Interviewer: What surface does this nanobody cover?

Designer: A patch of strands and loops on a gammaproteobacterial protein containing the N-terminal domain of the thiol:disulfide interchange protein DsbD. All structures and outcomes here are computed, not measured.

Interviewer: The target sequence is: MSPSLAPWVAALLLIPFGAAAADTSKVVLDPRVEAHSDGTRELVIDARIEPGWILYASDFEQPQIGPRAARVILAGGEQAQGTLRSVAPREGHGRSFAGEYRYTYFSERGQLRLPIAAGSTPVNGTLRAQVCFEESGLCELVQQEIAAR

The starting nanobody, numbered sequentially rather than by an antibody scheme, is: EVQLVESGGGVVQPGGSLRLSCAASGFIVYSYTMSWVRQAPGKGPEWVSSINAFEDPTLYADSVKGRFTISRDNSKNTLYLQMNSLRPEDTALYYCARDNPLESDPLTLETVDHSSQGTLVTVSS

Co-folded model of the target and the binder:
Amino acid sequence: MSPSLAPWVAALLLIPFGAAAADTSKVVLDPRVEAHSDGTRELVIDARIEPGWILYASDFEQPQIGPRAARVILAGGEQAQGTLRSVAPREGHGRSFAGEYRYTYFSERGQLRLPIAAGSTPVNGTLRAQVCFEESGLCELVQQEIAAR
Amino acid sequence: EVQLVESGGGVVQPGGSLRLSCAASGFIVYSYTMSWVRQAPGKGPEWVSSINAFEDPTLYADSVKGRFTISRDNSKNTLYLQMNSLRPEDTALYYCARDNPLESDPLTLETVDHSSQGTLVTVSS
């Protein structure tokens, strides 16, 4: 009684496991390494930020309760030679029930720089940062792997 | 729509404990800084505790530090306040609130989106 109405087997599409950070499309990162004539190097991260969103920068005193400053966590074997620096960020001020705070941020475009030890490329790491939609205050975690060359 | 529903209040003797809950809908608790605020009879609102978005750094008012613990359960989208060693001066109406990290104006519980009147804690012999 009754053959199947679907005479073909639908192709099984394998959805890659490990796309957990794919929902952070509010920021697109373009990392690179800049080598200097004195033998020093910097990790440089250019960021394009979705219109209406801001990316908190790295060069403010992070309050215990409030905005999360951008950080780079270098992979094992890589060594930072200083702190993560923001290039020309804007300043903002905010208030929570826990108190007032000052922060820095980027809109549209941003650039972060981290002095790093001599070594090979790529320089691997993770950017951890926070983006917020300016109009509503909706925030998301940015946790993106980088491989700078 | 954003709603916050507080529960768990009641009458307790000095030295007792209560656990308050704040069930949230219309937003993800994990994505925001969340706070507990209380208002005692005849007084203005007093901040009690906050827990940060994404990470769990917490902060407490000096008057409750060491006695109260803020926490959240992301699977239930719920904020908690564990209150131990309660004192008569802890008697108040307790509210939870969602912070906007870009807001520069003072926040009040009467101006935020929540649908409850808070949960009353009475500490008396």

Binder Ser50 rests against target Ile65, and binder Asp99 against target Ser96. Does Ser50Val with Asp99Tyr improve complementarity?

Designer: No, predicted binding worsens greatly, and the parent sequence stays. No reliable pose emerges. Tyrosine may crowd the site, but either mutation could be responsible.

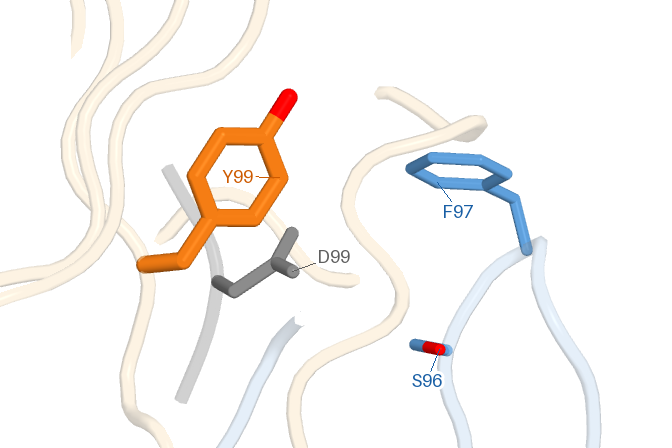
Asp99Tyr beside target Ser96 and Phe97, with the old side chain gray, the new one orange and target residues blue. Throughout, dashed lines are the polar contacts of just the one model drawn; the description keeps to bonds found in a majority of the models.

Interviewer: Binder Asn52 touches target Ile65 and hydrogen-bonds to the flanking Gln64 and Gly66 backbone. Would Asn52Asp with Asp99Asn bind weaker or stronger?

Designer: Weaker, by prediction, so neither is kept. The mutant's placement is uncertain, leaving no contacts to explain why.

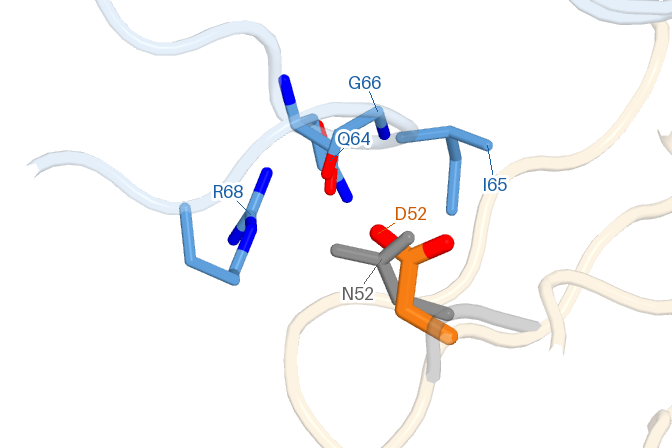
Asn52Asp overlaid on the earlier pose, near target Gln64, Ile65 and Gly66.

Interviewer: Binder Ser35 grazes target Phe97. How does Ser35Met, with Asn52Thr at that backbone-bonding position, affect the bound state?

Designer: The modelled complex is destabilised, and the parent sequence stands. Without a dependable pose, the cause remains open.

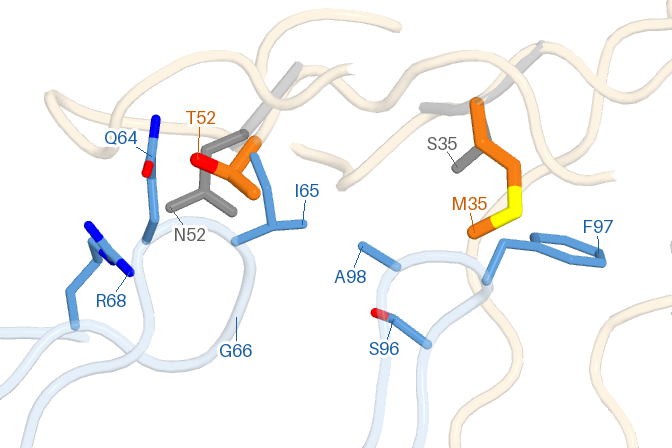
Asn52Thr and Ser35Met overlaid on the earlier pose, near target Ile65 and Phe97.

Interviewer: Ser50Thr and Asn52Ser change two neighbours of target Ile65. Would this mutant lose grip?

Designer: Yes, its predicted grip loosens, and the pair is dropped. Again there is no trustworthy structure to interpret.

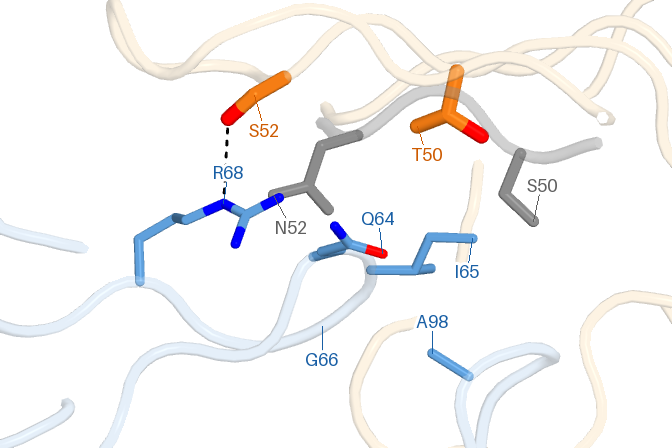
Asn52Ser and Ser50Thr near target Gln64, Ile65 and Gly66.

Interviewer: Binder Pro57 only brushes target Gln64, Ile65 and Arg68, as binder Pro106 does target Arg95. How would you classify Pro57Ser with Pro106Glu?

Designer: Affinity-enhancing in the prediction, so both enter the parent sequence. Ser57 hydrogen-bonds to the target's Gln64 backbone, and Glu106 lies against Arg95. A new hydrogen-bond donor, or an acid near a positive charge, could account for it.

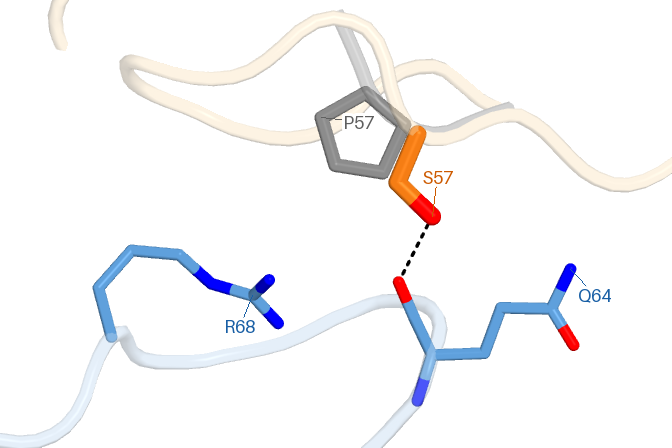
Pro57Ser beside target Gln64 and Arg68.

Interviewer: Does Ser57His, replacing that partner of target Gln64, improve the fit?

Designer: No, predicted binding is about the same, and serine stays. Histidine merely skims target Gln64 and Ile65, and binder Thr58 also loses its bond to Gln64. Those bonds may therefore contribute little.

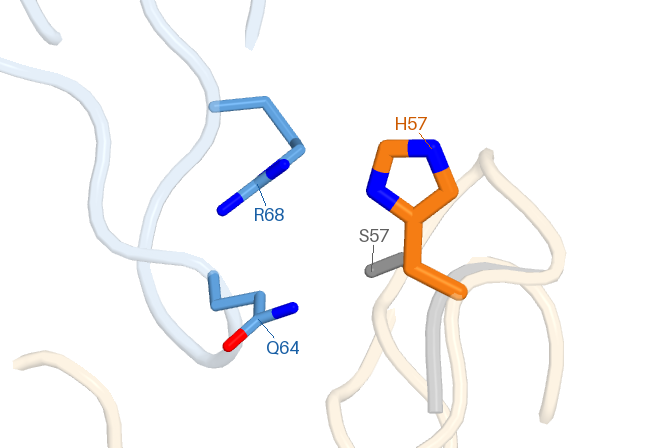
Ser57His beside target Gln64 and Arg68.

Interviewer: Binder Thr33, like Asn52, contacts target Ile65. Would Thr33Val with Asn52Ser bind weaker or stronger?

Designer: Stronger is the expectation, and both carry forward. Each still touches Ile65, though Ser52 lacks asparagine's backbone bonds. Binder Ser57 and Pro101 gain packing against target Gln64 and Gly137, respectively. Valine swaps a hydroxyl for a methyl, which plausibly suits the nonpolar isoleucine, but its effect is not isolated.

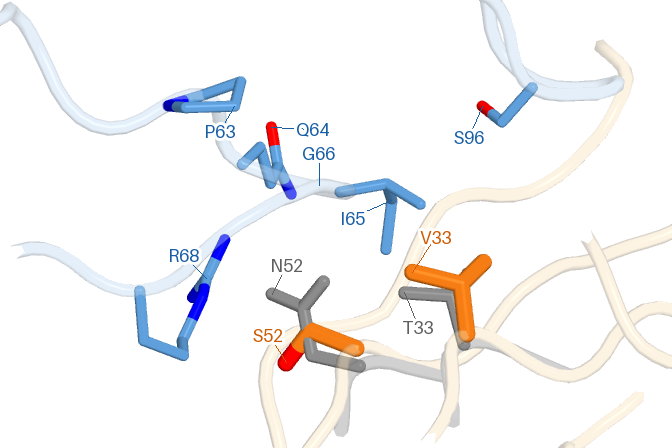
Asn52Ser and Thr33Val around target Gln64, Ile65 and Gly66.

Interviewer: Binder Phe54 covers target Gln130, Glu140 and Leu141, and its backbone bonds to target Arg128. Binder Glu55 forms salt bridges with target Arg68 and Arg71. What do Phe54Ile and Glu55Asp do to the bound state?

Designer: They are predicted to stabilise it, and both are kept. Ile54 retains the packing and adds target Arg68 and Cys139, while Asp55 bridges only Arg68. Binder Ser31 and Ser52 gain bonds to the target backbone at Cys139 and Gly66, though binder Ser57 releases target Gln64. The smaller side chains may let the nanobody settle differently.

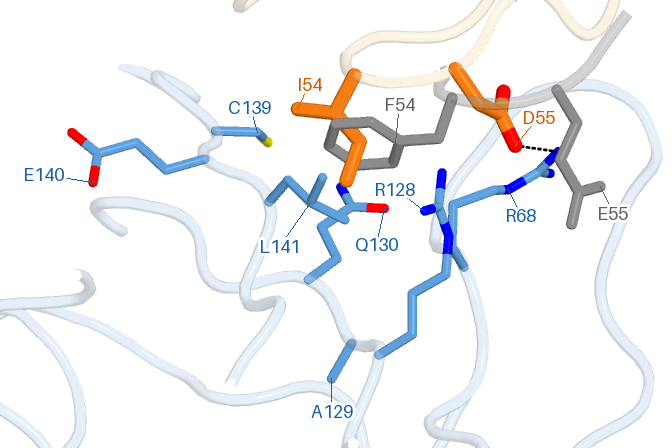
Phe54Ile and Glu55Asp among target Arg68, Gln130, Cys139 and Leu141.

Interviewer: Binder Ser52 now bonds to target Gly66, and binder Leu59 leans on target Gln64 and Ile65. Would Ser52Glu with Leu59Ile lose grip?

Designer: Yes, the computed grip loosens sharply, so neither stays. Both positions keep their partners, and Glu52 adds packing against target Gly66 and Arg68. However, binder Ser31, Ile54 and Asn100 lose contacts with target Cys139, Gln130 and Gly137, respectively. The longer glutamate may shift the interface.

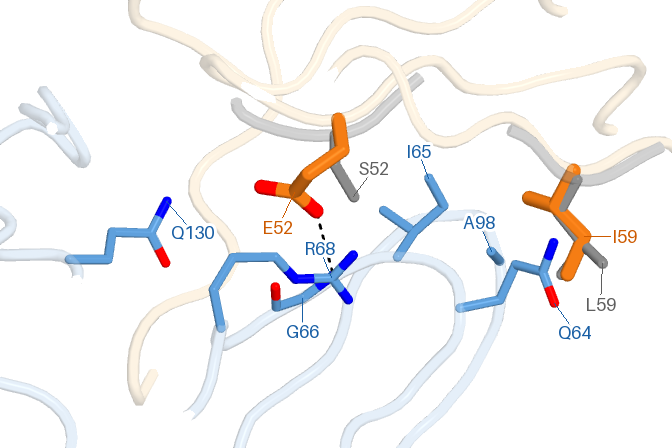
Ser52Glu and Leu59Ile near target Gln64, Ile65, Gly66 and Arg68.

Interviewer: Binder Tyr32 lies over target Gly137 and Leu138. Classify Tyr32Thr together with Ser52Gln, at the position facing target Gly66.

Designer: Strongly affinity-reducing, as modelled, and the parent sequence holds. Gln52 bonds to the target backbone at Gln64 and Gly66, but Thr32 has no lasting contact, and binder Ser31 loses its backbone pairing with target Cys139. The missing ring, excess length at 52, or both could be the cause.

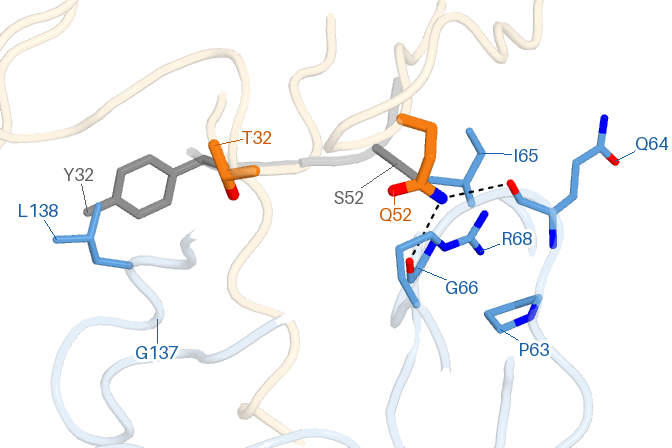
Ser52Gln and Tyr32Thr with target Gln64, Gly66, Gly137 and Leu138.

Interviewer: Does Ser52Asn alone improve complementarity where serine meets target Gly66?

Designer: Yes, predicted binding improves, and asparagine returns to the parent sequence. It keeps the Gly66 bond and adds contact with target Ile65, while binder Tyr32 reaches target Ser136. A short amide seems to fill this space well, which suggests that Thr33Val drove the earlier paired gain.

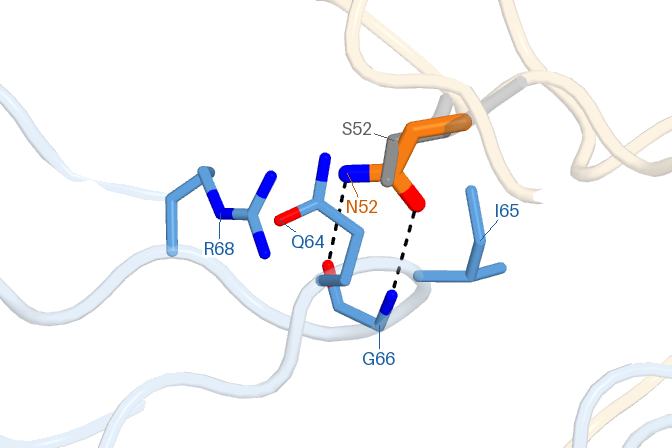
Ser52Asn beside target Ile65 and Gly66.

Interviewer: Binder Ile54 contacts target Gln130, Cys139, Glu140 and Leu141, while binder Ser104 hardly reaches target Arg95. Would Ile54Leu with Ser104Lys bind weaker or stronger?

Designer: Stronger, the prediction says, and both are adopted. Leucine has the same partners and lysine remains peripheral, so the contacts do not explain the gain.

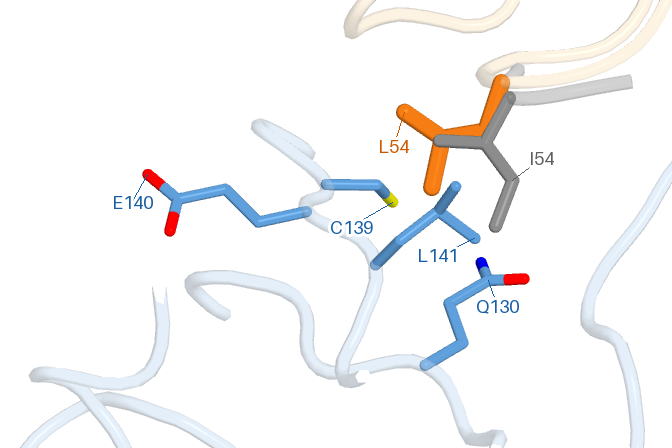
Ile54Leu against target Gln130, Cys139, Glu140 and Leu141.

Interviewer: Binder Tyr32 now spans target Ser136, Gly137 and Leu138. How would you characterise the bound state with Tyr32Arg?

Designer: It is computed to be less stable, so tyrosine remains. Arginine bonds to the Ser136 and Gly137 backbone but leaves Leu138, and binder Asn52, Ala53 and Asp99 lose packing. The new bonds apparently cannot replace the ring's broad contact.

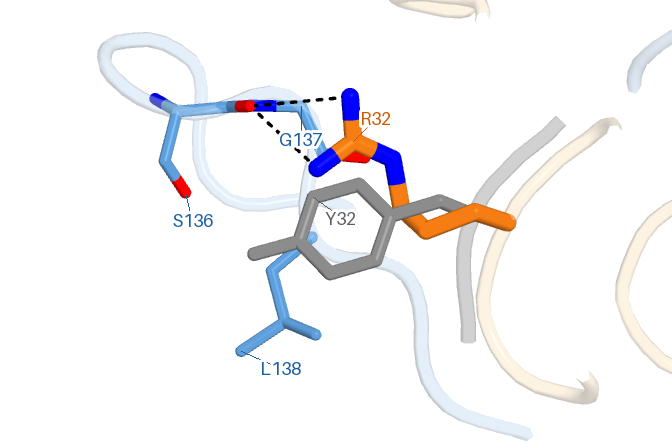
Tyr32Arg beside target Ser136, Gly137 and Leu138.

Interviewer: Binder Ala53 sits against target Cys139. Would Ala53Phe loosen the grip?

Designer: Yes, a looser grip is expected, and alanine is retained. Phenylalanine additionally reaches target Tyr56, Gly66 and Pro67, but binder Asn100 loses bonds to the target backbone at Glu134 and Glu135. The bulk may lever the nanobody away from that loop.

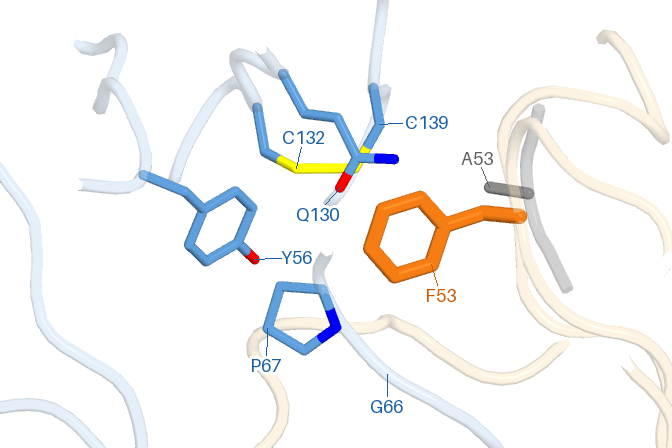
Ala53Phe among target Tyr56, Gly66, Pro67 and Cys139.

Interviewer: Binder Glu103 makes only glancing contact with target Glu135. Is Glu103Ser affinity-enhancing, affinity-reducing or neutral?

Designer: It is predicted to enhance affinity, and it is kept. Serine has no persistent target contact, so the benefit may come from removing repulsion between the acids.

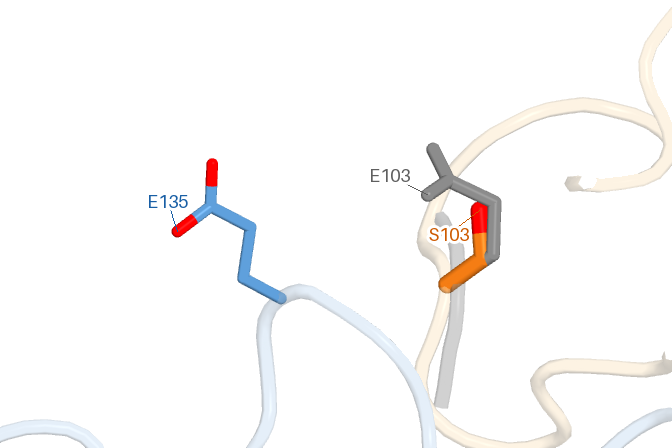
Glu103Ser near target Glu135.

Interviewer: Which design comes out best overall?

Designer: That last mutant, predicted to bind far better than the start. It carries Thr33Val, Phe54Leu, Glu55Asp, Pro57Ser, Glu103Ser, Ser104Lys and Pro106Glu.

Its sequence is: EVQLVESGGGVVQPGGSLRLSCAASGFIVYSYVMSWVRQAPGKGPEWVSSINALDDSTLYADSVKGRFTISRDNSKNTLYLQMNSLRPEDTALYYCARDNPLSKDELTLETVDHSSQGTLVTVSS

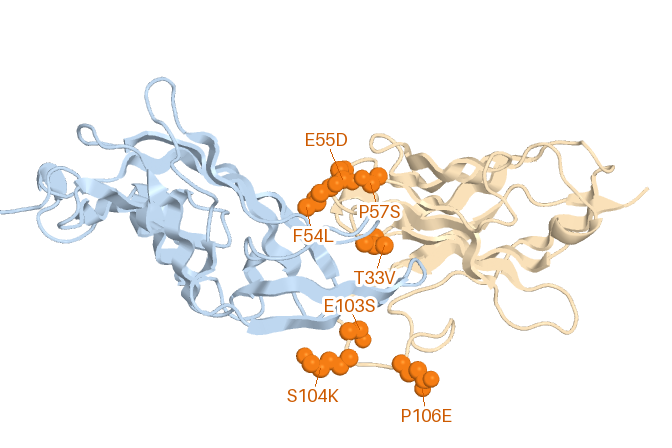
The final complex, with the target pale blue, the binder pale orange and side chains that differ from the start as orange spheres.

Interviewer: What does this target want from a binder?

Designer: The predictions favor nonpolar cover for two target residues: Ile65, met by binder Val33 and Leu59, and Phe97, met by binder Val37, Trp47, Leu107 and Val112. They also favor bonds to the target backbone, made by binder Ser31, Asn52, Asn100 and Pro101.

On the binder, they prefer tyrosine's ring at 32, a short amide at 52, a small residue at 53 and serine over glutamate at 103. An aliphatic side chain at 54 and aspartate at 55, facing target Arg68, also fare well, though the evidence comes from paired mutations.

They argue against bulk at 53 and, less directly, against long side chains at 52 or replacing binder Asp99. Extra local contacts can accompany weaker predicted binding when contacts elsewhere give way.